Target, a HEPN domain-containing protein from Streptomyces: MTTEDHYASAARRHYDDARYLCKRERWPNADHHLGFAAECALKSLLLRFTEASMGPKPPKGKQSNKPWIPKSTGGVQEYGHLPWSETELAVLATGPLGQHLLTALGDQLSAFADWTEQDRYHHCDHITLETVTALHDATQFILALHESARITGTLEVFHDRP

Starting design, an 81-residue minibinder: QYRRLKITAGPITVVAEKDGLTVSATVERDEEEPVSDSDRDKLVESLRQIAEKDKSEAVYELVFDALLAVFAGILDDEWNQ

Modelled complex:
Amino acid sequence: MTTEDHYASAARRHYDDARYLCKRERWPNADHHLGFAAECALKSLLLRFTEASMGPKPPKGKQSNKPWIPKSTGGVQEYGHLPWSETELAVLATGPLGQHLLTALGDQLSAFADWTEQDRYHHCDHITLETVTALHDATQFILALHESARITGTLEVFHDRP
Amino acid sequence: QYRRLKITAGPITVVAEKDGLTVSATVERDEEEPVSDSDRDKLVESLRQIAEKDKSEAVYELVFDALLAVFAGILDDEWNQ
Repeated sequence: MTTEDHYASAARRHYDDARYLCKRERWPNADHHLGFAAECALKSLLLRFTEASMGPKPPKGKQSNKPWIPKSTGGVQEYGHLPWSETELAVLATGPLGQHLLTALGDQLSAFADWTEQDRYHHCDHITLETVTALHDATQFILALHESARITGTLEVFHDRP
Repeated sequence: QYRRLKITAGPITVVAEKDGLTVSATVERDEEEPVSDSDRDKLVESLRQIAEKDKSEAVYELVFDALLAVFAGILDDEWNQ
């Protein structure tokens, strides 16, 4: 099983766990799992459809625990935790369905602007149903987008290729 | 130019449209009967075959949005169970 397959599986598991937690009004942990579901789906897309790697980072680094892409200016762009800007994800436009995928995704990124993996440390009264609902809507869209991209991104375009 | 895609499997119809720069897709049900896994799989396979046959960027965008709408509906149904 590839790393991107592990991320796809984890994305779905986090989403399902968030549903279970929401039904019991456990808002901080539901918030946590919704953010991670979206993040895992995005990491899966990066590994499938861009040059993103889990390998050793230059120079001669250890195996990475997060996806990374070399920068033309030197160093690397790493993908740790949300939030990410559309600019940070612009590399997705180099893959299948290019700008169309990025545009659809970009409309959802603002929902995560205030999300942090540290939300799991907050008191339950701090994270509200309204917060979780907005995250759910964006996360659900990203998971659906991920599944659509898995199908359409594996179809070859038979136009001339370099 | 390919501006509209409409496809039906069982009680489900998906419609994707492109008007200028805007693309949208919706999923409609003919009746209130439950959607079977078989109908859903047939719909996804039909959409895949349309994109494989045409291979144009415009069709790929329409199929992408149609599949997105189908999968969003599936996830929403599961969430609200």

The site was a mostly helical surface, met chiefly by the binder's second helix. Binder F64, L67, L68 and F71 lay along a largely nonpolar stretch including target L97, L101, F141, A144, L145 and I151. Further along, binder L75, E78 and W79 reached the region around target R12, Y15 and R19.

Nothing was measured experimentally; all structures and binding effects were computational predictions. Each trial changed the best design so far, called the parent.

Trial 1 combined F64H and F71L. F64 had nestled among target L97, H100, L101, L145, S148 and A149, while F71 covered A144, E147, S148 and I151. The pair made the binder less sticky in the prediction. H64 hydrogen-bonded to target S148 but left the leucines, and L71 no longer reached I151. Lost nonpolar packing at either position could have been responsible.

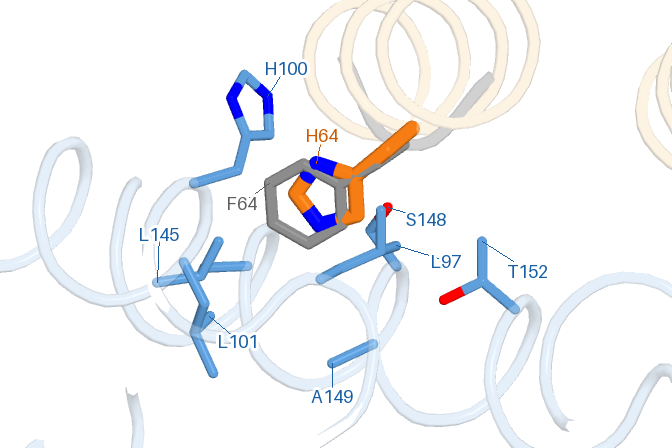
F64H near target L97, H100, L101, L145 and S148, with the old side chain gray, the new one orange and target residues blue. Dashes in these pictures mark polar contacts in a single prediction; the description keeps to bonds found in a majority of the models.

Trial 2 paired Y60M with L75H. Y60 had rested on target L155 and V157, and L75 on Y15, Q140, L143 and A144. Against the parent, the variant was predicted to bind far more weakly. The binder took a different pose, with M60 on target T152 and T154 and H75 hydrogen-bonded to R19. Polar histidine may have suited the leucine's niche poorly, though it was not tested alone.

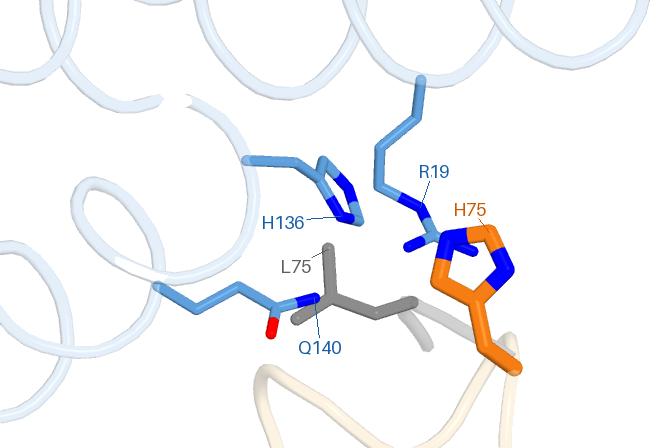
L75H near target R19, H136 and Q140, with the old binder laid onto the new pose.

Trial 3 made L67T, at a residue lying against target S148 and I151. The change appeared unfavorable to modelled binding. T67 kept only S148. Although binder V44 picked up I151, the shorter, more polar threonine probably covered this patch less well.

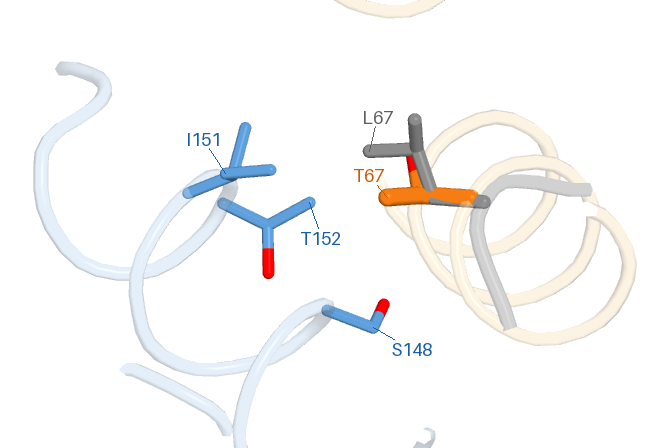
L67T beside target S148, I151 and T152.

Trial 4 returned to the tyrosine on target L155 and V157, with Y60L alone. This improved predicted affinity, and the variant became the parent. L60 packed on target L97, which binder F64 also touched. A compact nonpolar side chain may have completed that hydrophobic cluster better than tyrosine.

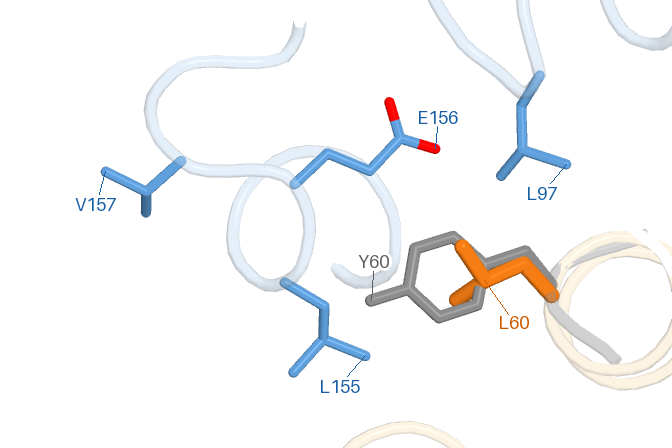
Y60L with target L97, L155, E156 and V157.

Trial 5 introduced A72Q, where alanine had only grazed target Q140 and A144. The modelled binder was about as sticky as before, and the parent was kept. Q72 reached target F141 and A144, but binder E78 came close to the like-charged target D16, perhaps offsetting any gain.

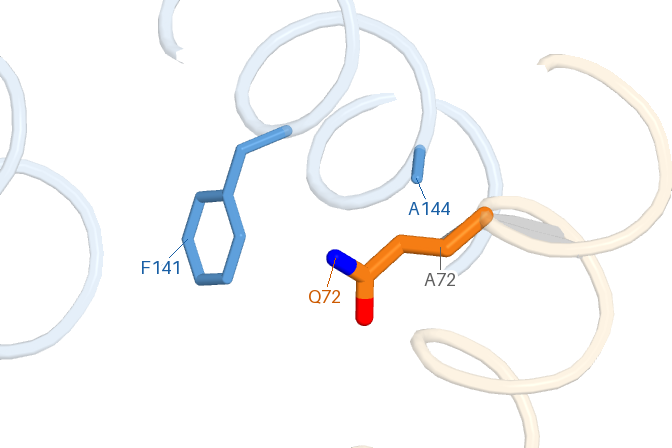
A72Q beside target F141 and A144.

Trial 6 combined D65G with F71L. D65 had hydrogen-bonded to target H100, and F71 had lain over A144, E147, S148 and I151. The variant was predicted to bind much more weakly than the parent. G65 made no lasting contact, L71 again missed I151, and the pose shifted, pulling binder F64 off target L97. Glycine's tendency to loosen helices may have compounded the lost contacts.

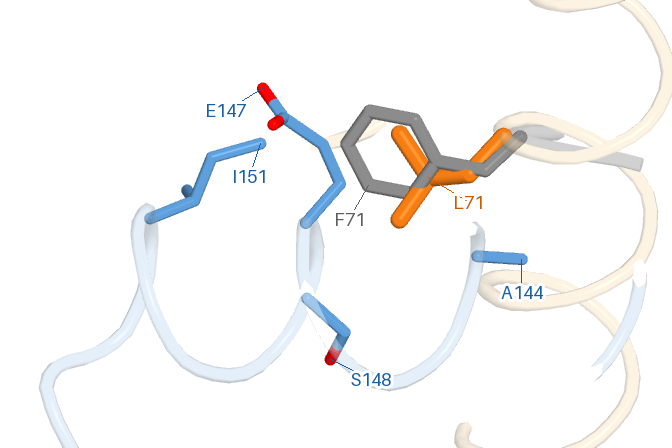
F71L with target A144, E147, S148 and I151.

Trial 7 made L75F and E78D. L75 had sat among target Y15, Q140, L143 and A144, while E78 formed a salt bridge with R12 and a backbone hydrogen bond with R19. Together they seemed unfavorable to predicted binding. F75 merely brushed R19, D78 paired with R19 and K23, and binder W79 lost target Y15 and A18. The bulkier ring or the shorter acid may have disturbed this end of the helix.

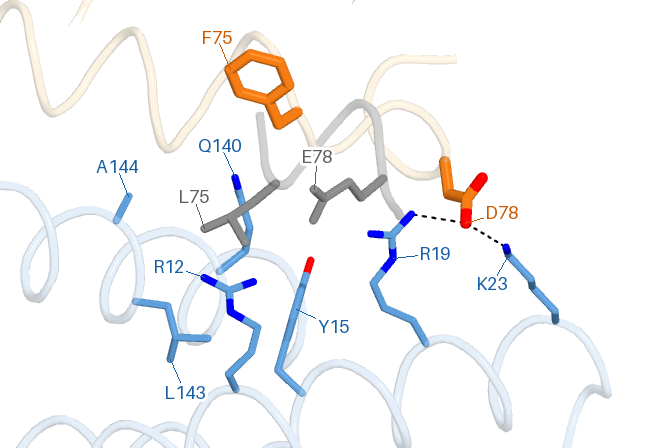
L75F and E78D near target R12, Y15, R19, K23 and Q140.

Trial 8 paired F64Y with Q81R. F64 had occupied its leucine-lined pocket, and the terminal Q81 had made backbone hydrogen bonds with target R19 and K23. Computed affinity weakened. Y64 lost target L97, L101, L145 and T152, and R81 kept only the K23 bond. A hydroxyl in a greasy pocket and a positive charge near basic residues were both plausible costs.

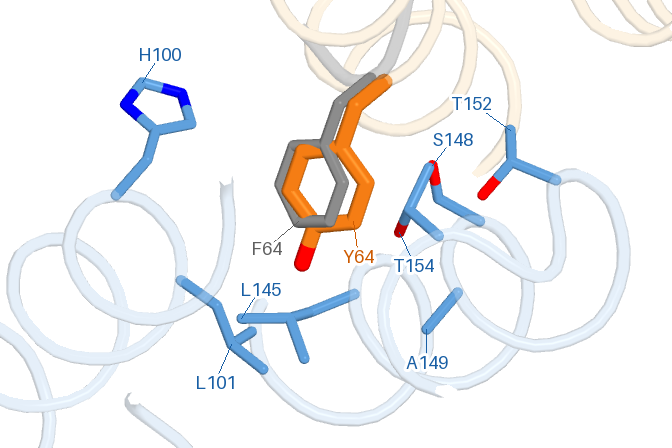
F64Y among target H100, L101, L145, S148 and A149.

Trial 9 combined F64N and D65L, replacing the pocket phenylalanine and the hydrogen-bond partner of target H100. The pair left the binder far less sticky in the model. In a different pose, N64 hydrogen-bonded to target S148 and touched F158, while L65 skimmed H159 and R161. Swapping the polar and nonpolar character of these neighbors probably mismatched them with the surface.

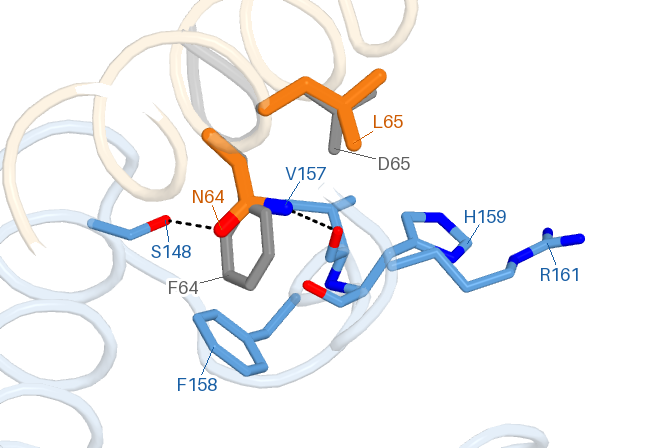
F64N and D65L near target S148, F158, H159 and R161, with the old binder laid onto the new pose.

Trial 10 made E52N in the first helix, where glutamate had only light contact with target L155. Predicted binding was far weaker than the parent's. The pose shifted, N52 grazed target I151, and binder L60 left L97. The slight original contact did not explain so large an effect.

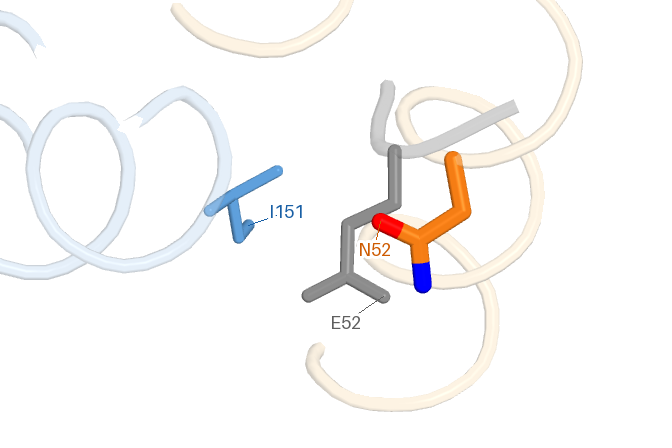
E52N near target I151, with the old binder laid onto the new pose.

Trial 11 paired D65I with L68Q. D65 had bonded to target H100, and L68 had packed on F141, A144 and L145. The combination appeared strongly unfavorable to modelled binding. The binder settled differently, with I65 just reaching target H159 and Q68 keeping only A144. An amide probably suited this nonpolar patch poorly, but the lost H100 bond could also have mattered.

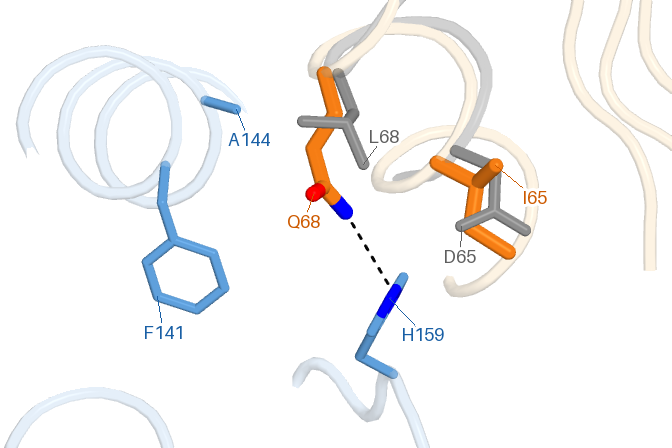
L68Q and D65I near target F141, A144 and H159, with the old binder laid onto the new pose.

Trial 12 made P11V in the second strand and S46Q in the first helix, neither position having had a persistent target contact. Predicted affinity improved, and both changes were carried forward. The new residues also stayed clear of the target, though binder R48 gained packing on target I151. Valine favors strands and glutamine suits helices, so the effect may have come through the binder's fold, from either change or both.

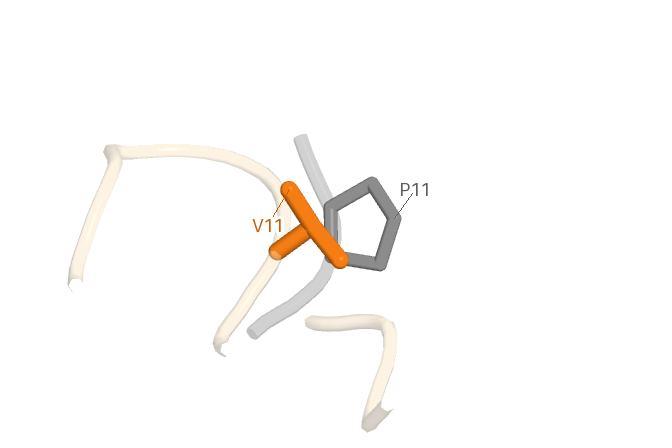
P11V, with the old binder laid onto the new pose and no target residue close enough to be drawn.

Trial 13 introduced E78P at the glutamate paired with target R12. This made the binder less sticky in the calculation. P78 only packed on target R19, and binder L75 lost Y15 and L143. Proline removed the salt bridge and, lacking a backbone NH, may have distorted the helix end.

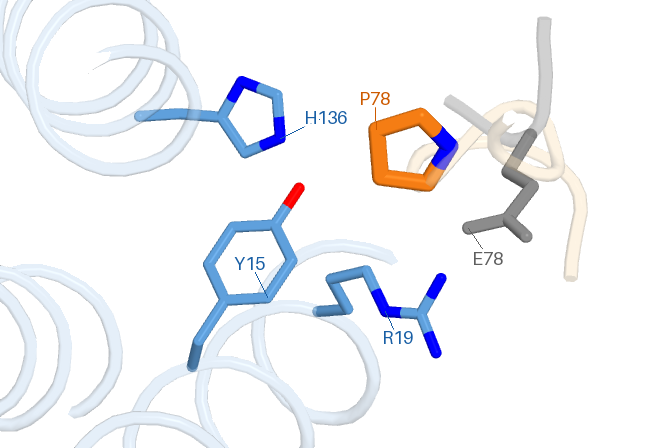
E78P near target Y15, R19 and H136, with the old binder laid onto the new pose.

Trial 14 made E61R, where glutamate had leaned on target H100. The variant was expected to bind far more weakly than the parent. The pose shifted, R61 brushed target V157 and F158, and binder F64 lost L97, H100 and its backbone bond to S148. A long, positive side chain may have been hard to accommodate beside the pocket.

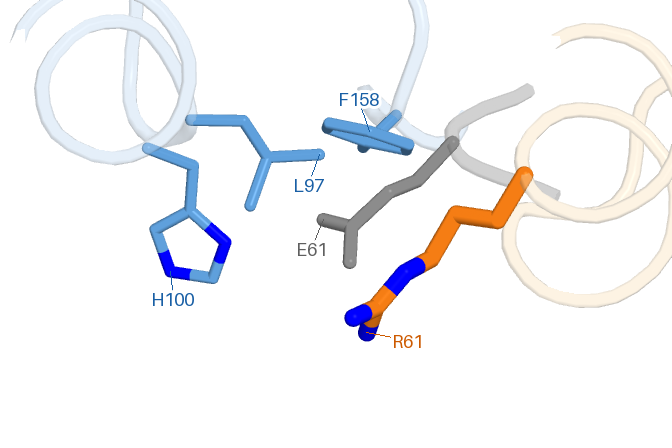
E61R with target L97, H100 and F158.

Trial 15 combined E61L, at that same H100 contact, with D76S, at an aspartate hydrogen-bonded to target Q140. The pair seemed inconsequential for predicted binding and was not kept. L61 packed on target L97 and H100, while S76 hardly touched Q140. Neither acid appeared essential, although a gain at one position could have masked a loss at the other.

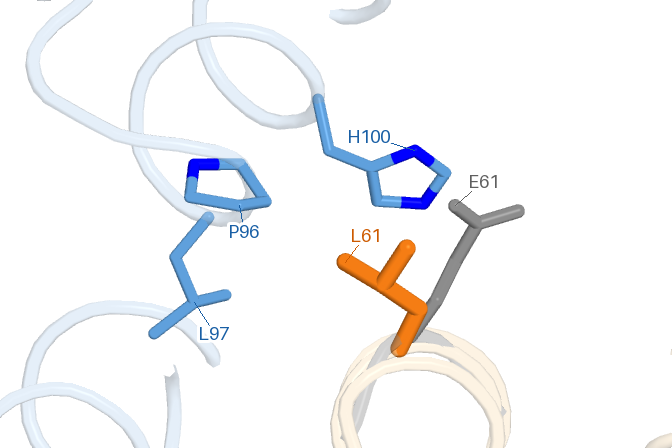
E61L beside target P96, L97 and H100.

Trial 16 made L68I, at the leucine on target F141, A144 and L145. Computed affinity stayed about the same, so the parent remained. I68 held the same partners, suggesting that this patch accepted either shape of similarly sized hydrocarbon.

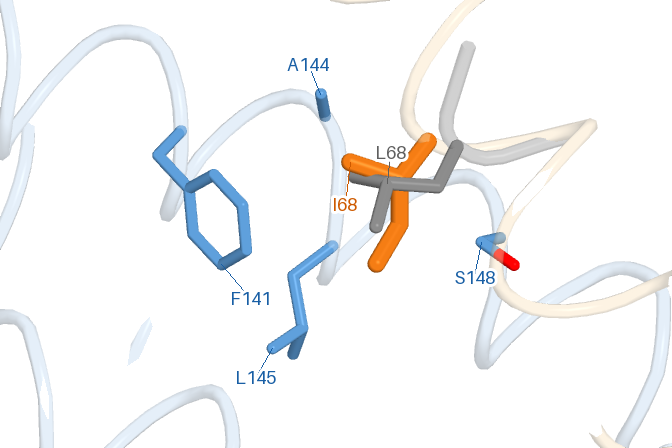
L68I with target F141, A144, L145 and S148.

Trial 17 introduced K55Y in a binder loop, where lysine had lightly touched target V157. The modelled binder became much less sticky. Y55 found no stable partner, the pose shifted, and binder F64 lost target S148. The lysine's own contact was too slight to account for this.

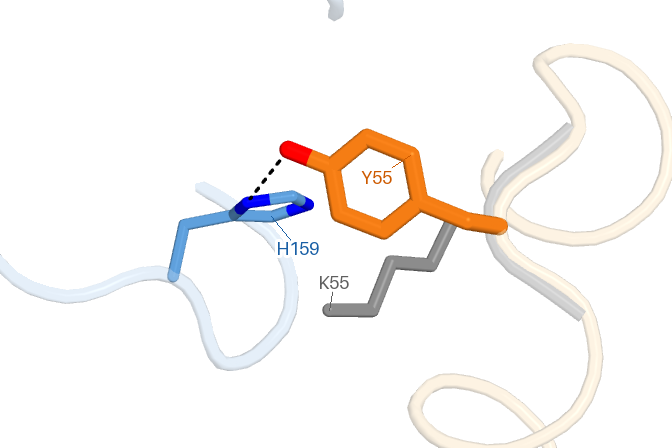
K55Y near target H159, with the old binder laid onto the new pose.

Trial 18 made A51V, at a first-helix alanine that had just reached target L155. Compared with the parent, the variant was predicted to bind far more weakly. V51 and binder L60 both gained target T152, while binder L75 lost R12. These contacts explained little, though branched valine may have crowded the site or strained the helix.

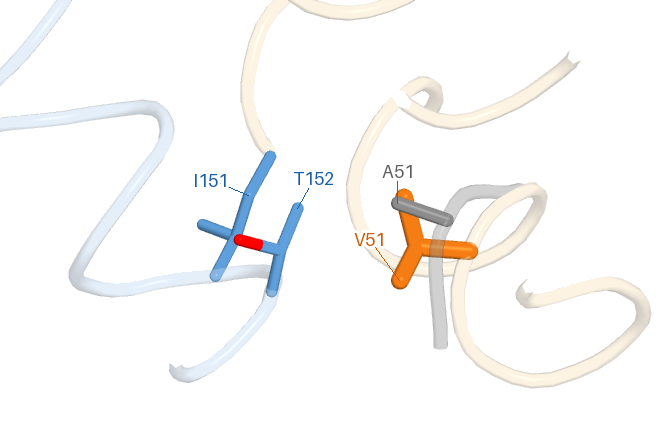
A51V beside target I151 and T152.

The best design overall came from trial 12 and carried Y60L, P11V and S46Q. It had a confidently modelled interface and was predicted to bind far better than the start.

Final design: QYRRLKITAGVITVVAEKDGLTVSATVERDEEEPVSDSDRDKLVEQLRQIAEKDKSEAVLELVFDALLAVFAGILDDEWNQ

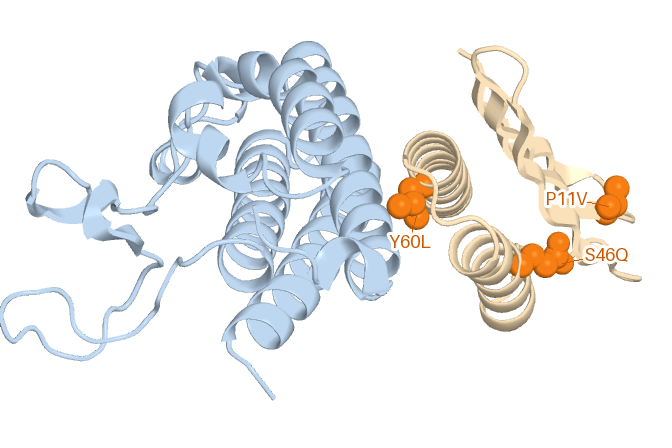
The whole final complex, with the target pale blue, the binder pale orange and side chains that differ from the start as orange spheres.

The predictions favored a nonpolar face along the binder's second helix: leucine at 60 against target L97, phenylalanine at 64 in the L97, L101 and L145 pocket, leucine at 67 on I151, and leucine or isoleucine at 68 on F141. Binder F71 and L75 continued that face, and D65 bonded to target H100, though these were only changed in pairs. At the helix end, the predictions favored binder E78 paired with target R12. Binder W79, spread over target Y15, R19 and L34, was never varied.

They disfavored polar replacements along the nonpolar face, arginine at 61, proline at 78, and A51V, E52N and K55Y at the rim. Away from the interface, they favored a pair of residues well suited to the binder's own strand and helix.